# Designing a minibinder for a bacterial dUTPase

The target is a bacterial deoxyuridine 5'-triphosphate nucleotidohydrolase (dUTPase).

Target sequence: MELKVQLLSDSGTLPTRSHEGDAGLDLYAAEPAHIGPGERWQVATGIAVEIPAGHAGLVLPRSGLAQRHGISLVNAPGLIDAGYRGEVKVLLLNNDPAEIFRIKPGDRIAQLLVTPFVSVEPQQAETLSETGRGDSGFGSTGR

Starting binder: DAKELAEVQAVAKNSMAKLEKTKDELGDPKLTAAYKAIKKMVEENKDDAKKLEKVVLLISRVLNGYLYQ

The two are predicted to dock like this:
């Protein structure tokens, strides 16, 4: 299965896998940014993607940035619908209480997972079927 | 140093472009006044990496009040 990617500017970088078989594709910054302590900033990737029908794109944080710099995504996971054709942008949050997080163009700032999903139609029900678990998380007779 | 200054100048240029676009889109007189003041601050501090980075962070705080609600 192919993911069509449009480079929207000279600063856009094609998403890459670090290792064969990895689920995530690296997303690269197309612009520089400095993000202050506790601040959020939306960073452009310089790309647009065509997510295949019946699939969604999930924009996920990179574990190394989370561990070393306290970087998360405000909307993790960011959801990209199959019909979205706008630029992929990453909404970063700097959770560090004191340090500025500095981004250069070409830095890896997030990752993209393309995943199939089950399309469901919500239906109101007066009751749900019984299971051995019922409405108790830890046992219906004990607490 | 010269490399640090060049990096902050690139960020300031990018952040100012976002601020300018936002002021044009919203047309808020207070944001337009802030833009003009910040533009002057960028020029006044363009050769001082530490001071210019403070201006960059100010741009971020202003824009967070308008864009990320």
């Amino acid at each position: 299965m192919e993911l069509k990617v449009q480079l929207l500017s000279d600063s856009g970088t094609l998403p890459t896998r670090s290792h064969e078989g990895d689920a995530g594709l690296d997303l690269y910054a197309a612009e520089p940014a400095h993000i202050g302590p506790g601040e959020r900033w939306q960073v452009a990737t310089g790309i647009a993607v065509e997510i295949p029908a019946g699939h969604a794109g999930l924009v996920l944080p990179r574990s190394g940035l989370a561990q070393r710099h306290g970087i998360s995504l405000v909307n993790a996971p960011g959801l990209i619908d199959a019909g979205y054709r706008g630029e992929v942008k990453v909404l970063l949050l700097n959770n560090d209480p004191a340090e500025i997080f500095r981004i250069k163009p070409g830095d890896r700032i997030a990752q993209l997972l393309v995943t199939p999903f089950v399309s469901v139609e919500p239906q109101q029900a007066e009751t749900l079927s019984e299971t051995g678990r019922g409405d108790s998380g830890f046992g219906s007779t004990g607490r | 140093d010269a490399k640090e200054l060049a990096e902050v100048q690139a960020v300031a240029k990018n952040s100012m472009a976002k601020l300018e676009k936002t002021k044009d889109e919203l047309g808020d007189p207070k944001l337009t006044a802030a833009y003009k003041a910040i533009k002057k601050m960028v020029e006044e501090n363009k050769d001082d990496a530490k001071k210019l980075e403070k201006v960059v962070l100010l741009i971020s705080r202003v824009l967070n009040g308008y864009l990320y609600q």

Every structure and binding outcome here is computed rather than measured.

1. What is the expected effect of changing the binder's glutamate 53 to serine, arginine 61 to phenylalanine and tyrosine 68 to glutamate? All sit on helix 3. Glu53 hydrogen-bonds to the target's His34, touches Ile100 and forms a salt bridge with Arg102. Arg61 grazes target Glu39, while Tyr68 lies against Arg40, Trp41, Gln42 and Leu91, with hydrogen bonds to Arg40 and Gln42. Prediction: Much weaker binding, with no reliable pose. Losing both a salt bridge and a broad aromatic contact may be too much.

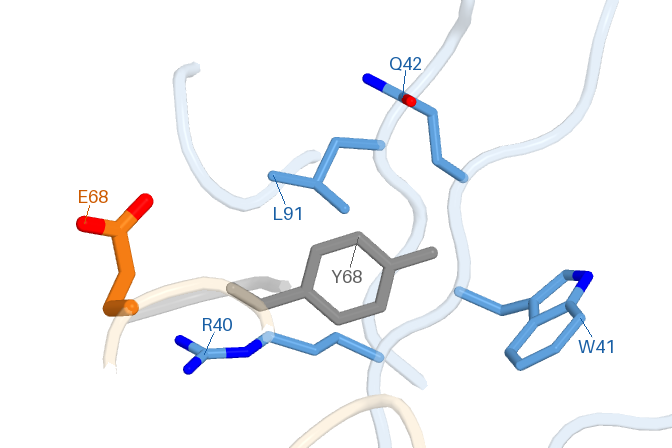
Tyrosine 68 to glutamate, overlaid on the earlier pose near target Arg40, Trp41, Gln42 and Leu91, with the old side chain gray, the new one orange and target residues blue. Each close-up shows one of several predicted models, with close polar atoms joined by dashes; the text counts only contacts that most of the models share.

2. If you tried asparagine 14 to leucine, arginine 61 to lysine and glycine 65 to lysine, what would you anticipate? Asn14, on helix 1, nestles against a target loop, hydrogen-bonding to Glu31 and the backbone of Pro32. Arg61 only brushes the target, and Gly65 has no lasting contact. Prediction: A decline in binding. Leu14 touches Glu31 without hydrogen bonds, the lysines add nothing, and binder Tyr68 loses target Leu91. The missing amide is a plausible cause, though this mutant doesn't isolate it.

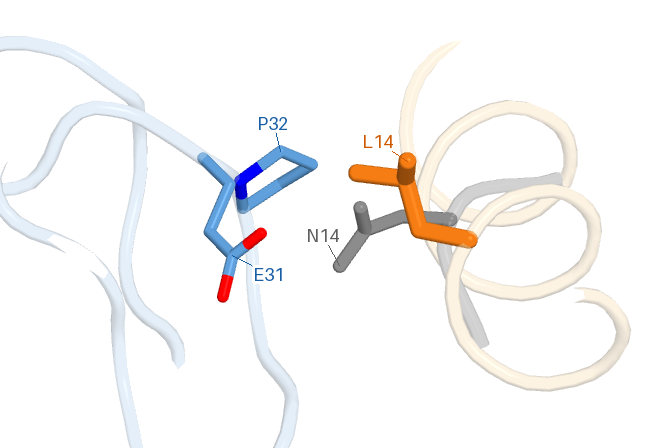
Asparagine 14 to leucine beside target Glu31 and Pro32.

3. Compared with the best design so far, still the original, does asparagine 14 to lysine, with arginine 61 to asparagine and tyrosine 68 to aspartate, improve binding? Asn14 holds the target's Glu31 and Pro32, Arg61 skims Glu39, and Tyr68 covers the strand around Trp41. Prediction: No, binding falls sharply, and the binder has no convincing placement. Lysine could in principle pair with Glu31, but that may not make up for removing both the amide and the ring.

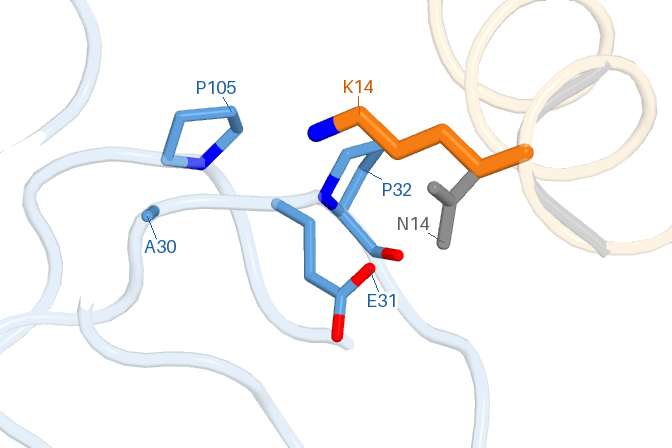
Asparagine 14 to lysine, overlaid on the earlier pose near target Ala30, Glu31, Pro32 and Pro105.

4. What should we expect from alanine 10 to tryptophan, valine 11 to isoleucine and tyrosine 68 to glutamate? On helix 1, Ala10 barely reaches target Pro32, and Val11 rests on Pro32, Ala33 and His34. Tyr68 spans target Arg40 to Gln42 and Leu91. Prediction: Diminished binding. Trp10 lies on Glu31 and Pro32, and Ile11 keeps valine's partners, but Glu68 hardly touches Arg40. The binder's Asn14 also loses its hydrogen bonds, perhaps because tryptophan crowds the same loop.

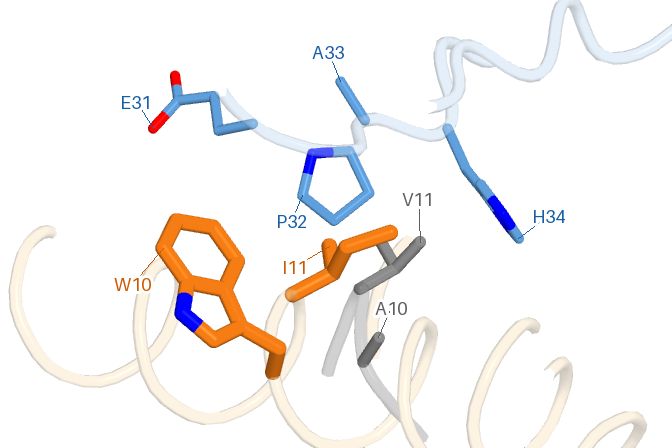
Valine 11 to isoleucine and alanine 10 to tryptophan beside target Glu31, Pro32, Ala33 and His34.

5. What would happen if you changed leucine 63 to alanine? This helix 3 residue leans on the target's Trp41. Prediction: An improvement in binding. Ala63 still touches Trp41, and binder Asn64 now presses against target Arg40, although Tyr68 gives up its backbone hydrogen bond to that arginine. A smaller side chain may let the helix settle more comfortably beside the bulky indole ring. Ala63 is carried forward.

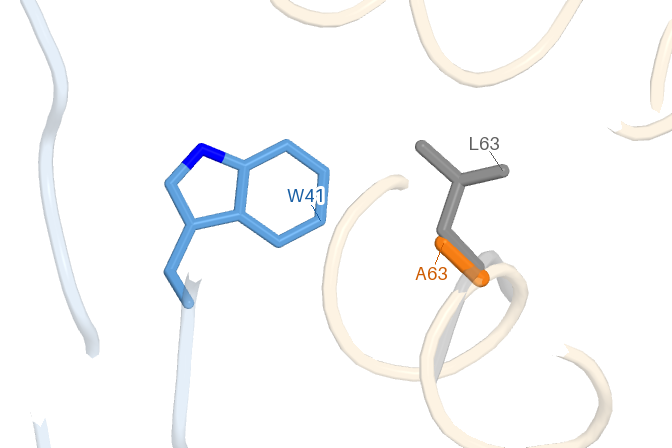
Leucine 63 to alanine beside target Trp41.

6. Against the new best design, does glutamate 53 to arginine improve binding? Glu53 sits against target His34 and Ile100, with a hydrogen bond to the histidine and a salt bridge to Arg102. Prediction: No, binding is far weaker. Arg53 keeps Ile100 but puts a positive charge next to Arg102, probably turning attraction into repulsion. The binder's Glu4 and Glu7 pick up Arg102 and His34, respectively, but Glu7 loses target Lys104 and Asn64 loses target Glu39.

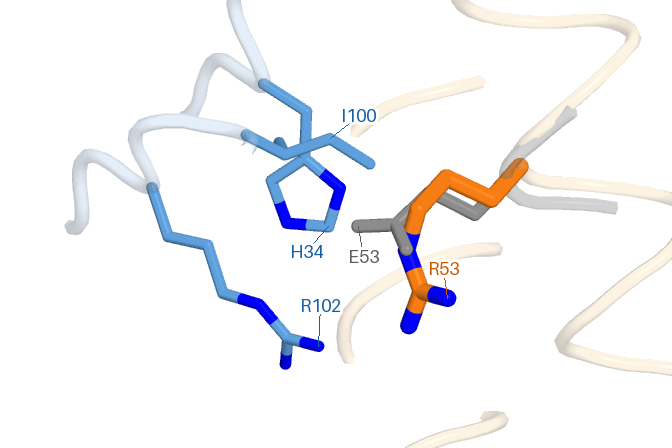
Glutamate 53 to arginine beside target His34, Ile100 and Arg102.

7. What is the expected effect of asparagine 14 to leucine on its own? Asn14 both touches and hydrogen-bonds to target Glu31 and Pro32. Prediction: Greatly diminished binding. Leu14 still lies against both residues, and binder Arg61 gains contact with target Glu39, but the hydrogen bonds at position 14 are gone. Leucine is close to asparagine in size, so the loop seems to need a polar partner more than something to fill the space.

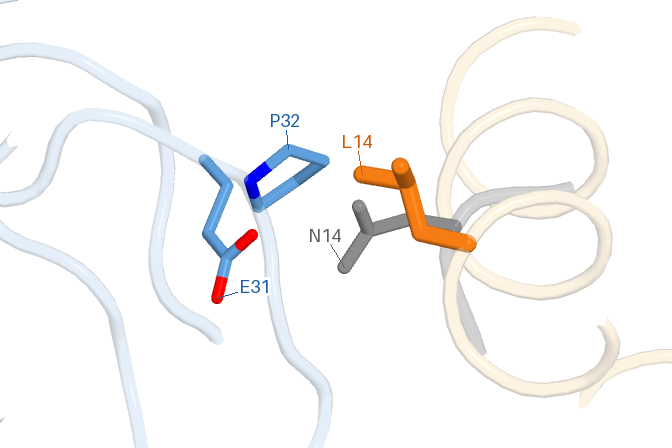
Asparagine 14 to leucine, with target Glu31 and Pro32.

8. Suppose you tried glutamate 53 to tyrosine, arginine 61 to lysine and asparagine 64 to histidine: what would follow? Glu53 engages target His34, Ile100 and Arg102, and Arg61 grazes Glu39. Asn64 touches target Arg40 and hydrogen-bonds to its backbone and to Glu39. Prediction: A steep decline in binding, leaving no trustworthy pose. Tyrosine cannot replace the salt bridge, and histidine may not match the amide's geometry, but their effects can't be separated.

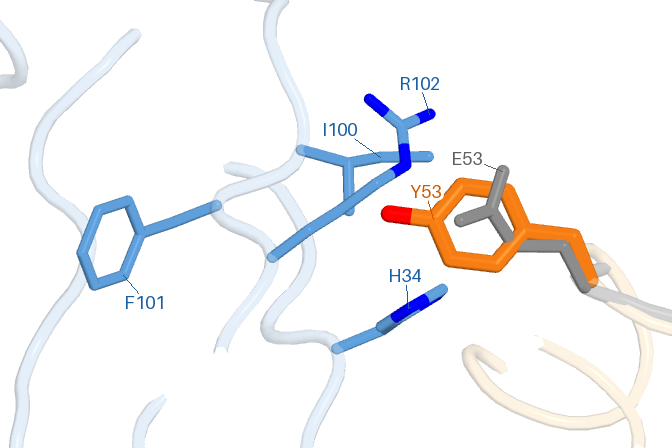
Glutamate 53 to tyrosine, overlaid on the earlier pose near target His34, Ile100, Phe101 and Arg102.

9. Does a mutant with glutamate 7 to alanine, arginine 61 to alanine and tyrosine 68 to histidine outdo the best design so far? Glu7 forms a salt bridge with target Lys104, Arg61 skims Glu39, and Tyr68 now rests only on Arg40. Prediction: No, binding drops a long way, and the binder's position is uncertain. Removing charges that complement the target while shrinking the ring may weaken several peripheral contacts at once.

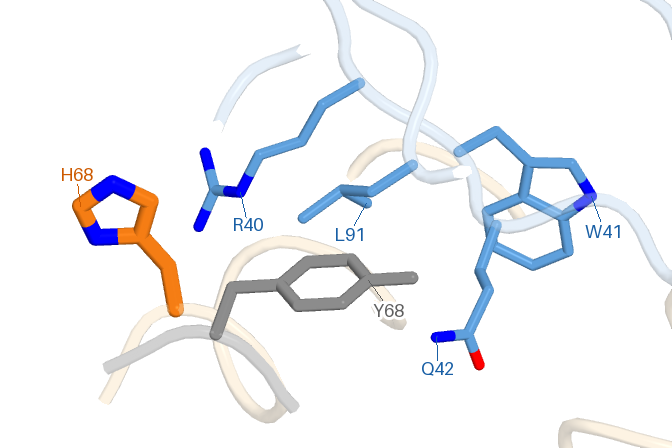
Tyrosine 68 to histidine, overlaid on the earlier pose near target Arg40, Trp41, Gln42 and Leu91.

10. How is asparagine 14 to histidine expected to affect binding? The asparagine's amide hydrogen-bonds to target Glu31 and the Pro32 backbone. Prediction: Binding weakens. His14 touches only Pro32 and makes no hydrogen bond to the loop. Polarity alone appears insufficient: histidine can donate a hydrogen bond, but its ring probably cannot present a donor where the amide does.

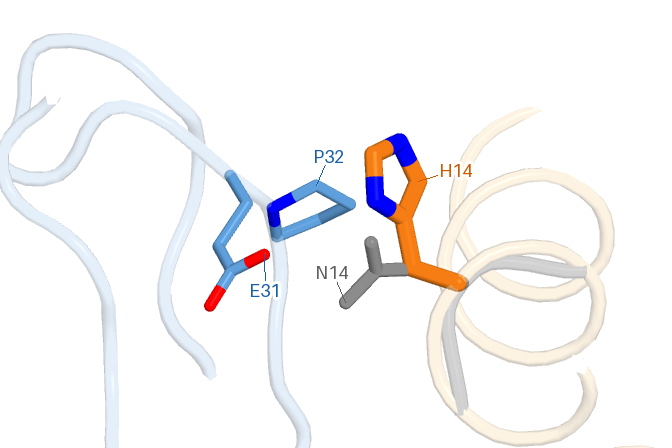
Asparagine 14 to histidine beside target Glu31 and Pro32.

11. What would you anticipate from serine 60 to glutamine? Ser60, on helix 3, touches only the target's Trp41. Prediction: Stronger binding. Gln60 reaches the backbone of target His34 and Gly36, hydrogen-bonds to both, and lies against Ile35, Glu39 and Trp41. Binder Asn64 no longer presses on target Arg40. Glutamine's length seems to deliver an amide to backbone groups beyond serine's reach. Gln60 joins Ala63 in the best design so far.

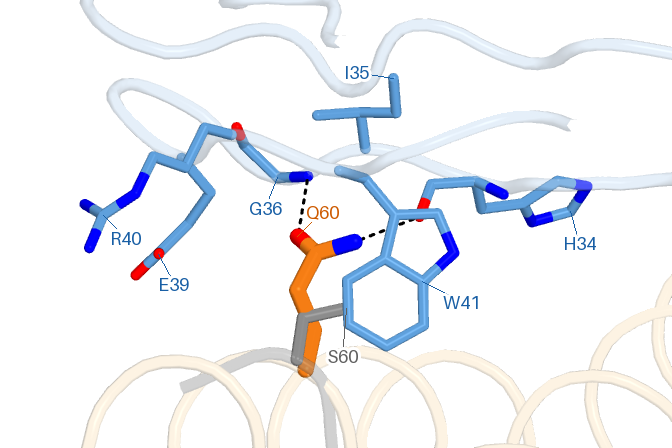
Serine 60 to glutamine among target His34, Ile35, Gly36, Glu39, Arg40 and Trp41.

12. Starting from that design, does glutamine 60 to leucine improve binding? Gln60 bonds to the target backbone at His34 and Gly36 and touches Ile35, Glu39 and Trp41. Prediction: No, binding declines. Leu60 keeps the hydrophobic neighbors, Ile35 and Trp41, but loses Glu39 and the hydrogen bonds. This suggests that glutamine's polar tip matters beyond its bulk.

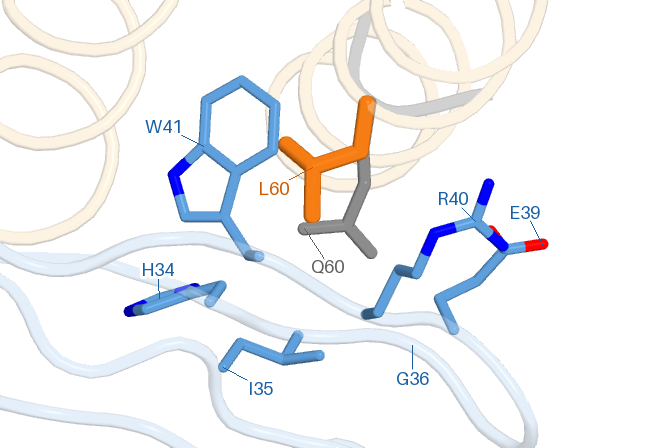
Glutamine 60 to leucine among target His34, Ile35, Gly36, Glu39, Arg40 and Trp41.

13. What is the expected effect of valine 11 to arginine, lysine 18 to asparagine and glutamine 60 to alanine? Val11 covers target Pro32 to His34, and Gln60 bonds to the backbone of His34 and Gly36. Lys18 forms a salt bridge with target Glu31, lies on Trp41 and hydrogen-bonds to the Gln42 backbone. Prediction: Far weaker binding, with no dependable pose. Shortening Lys18 and Gln60 probably removes polar anchors on both helices, while arginine may fit poorly in valine's place.

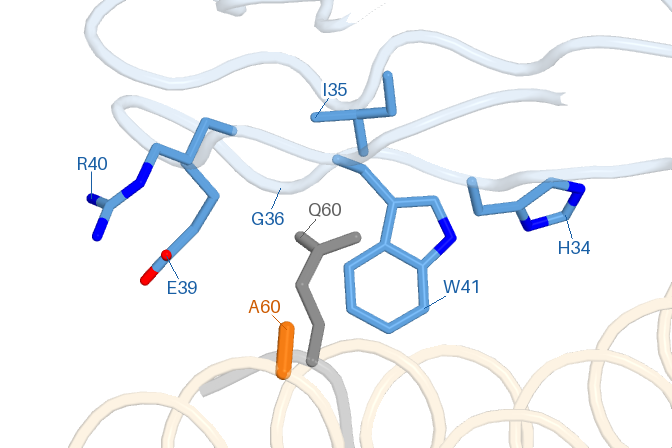
Glutamine 60 to alanine, overlaid on the earlier pose near target His34, Ile35, Gly36, Glu39, Arg40 and Trp41.

14. If you changed tyrosine 68 to phenylalanine, what would happen? Tyr68, near the end of helix 3, rests on the target's Arg40. Prediction: Essentially no change in binding. Phe68 makes the same contact, so the hydroxyl looks dispensable in this design, and the ring probably does the work. The best design so far keeps its tyrosine.

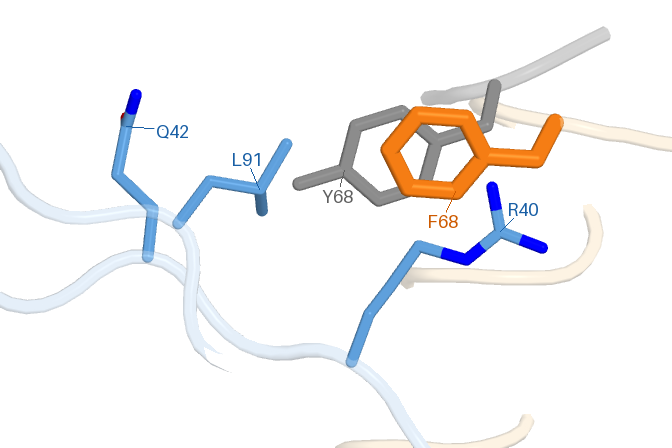
Tyrosine 68 to phenylalanine near target Arg40, Gln42 and Leu91.

15. Does valine 11 to proline bind better than the best design so far? Val11 sits within helix 1, against target Pro32, Ala33 and His34. Prediction: No, binding is weaker. Pro11 keeps all those partners, and the binder's Glu7 and Ala10 even gain contacts with target His34 and Pro32, respectively. The contacts don't explain the decline, but proline lacks a backbone NH and may strain the helix.

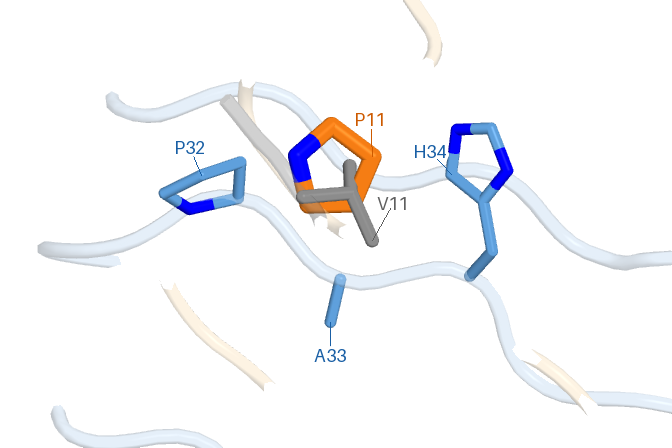
Valine 11 to proline beside target Pro32, Ala33 and His34.

16. What should we expect from threonine 22 to isoleucine, glycine 65 to tyrosine and tyrosine 66 to phenylalanine? Thr22 is on helix 1 and the others on helix 3, and none consistently touches the target. Prediction: Enhanced binding. The new side chains make no lasting target contact either, so their contacts offer no explanation. Replacing a helical glycine or improving internal packing could steady the binder, but no single substitution can be credited. All three are kept.

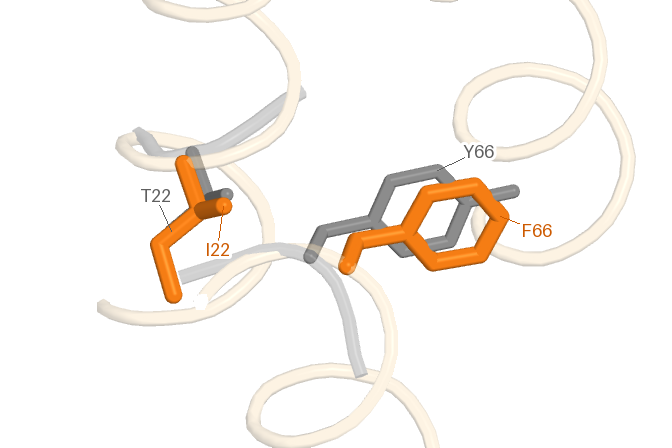
Threonine 22 to isoleucine and tyrosine 66 to phenylalanine, with no target residue close enough to draw.

That mutant is the best overall, with a confidently modelled interface and much better predicted binding than the starting design. It carries Ile22, Gln60, Ala63, Tyr65 and Phe66.

Final binder: DAKELAEVQAVAKNSMAKLEKIKDELGDPKLTAAYKAIKKMVEENKDDAKKLEKVVLLIQRVANYFLYQ

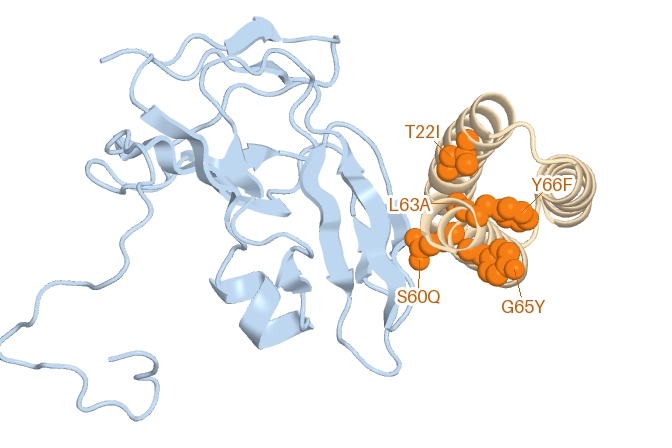
The final complex, with the target pale blue, the binder pale orange and side chains that differ from the start shown as orange spheres.

So what does this target want? The predictions favor precisely placed polar groups: an amide at binder position 14 for target Glu31 and Pro32, a longer amide at 60 for the backbone of His34 and Gly36, and an acid at 53 for His34 and Arg102. Beside target Trp41, they favor alanine over leucine at 63. Against target Arg40, tyrosine and phenylalanine serve about equally at 68.

The final model also uses binder Val11 on target Pro32 to His34, Leu57 on Ile100, Lys18 on Glu31, Trp41 and Gln42, Arg61 in a salt bridge with Glu39, and Asn64 bonded to Glu39 and the Arg40 backbone. The best length and chemistry at these positions are less well tested.

The predictions argue against trading the amides at 14 or 60 for leucine, using histidine at 14, placing a positive charge at 53 or putting proline at 11. Mutants with an acid at 68 also fare worse, though always alongside other substitutions.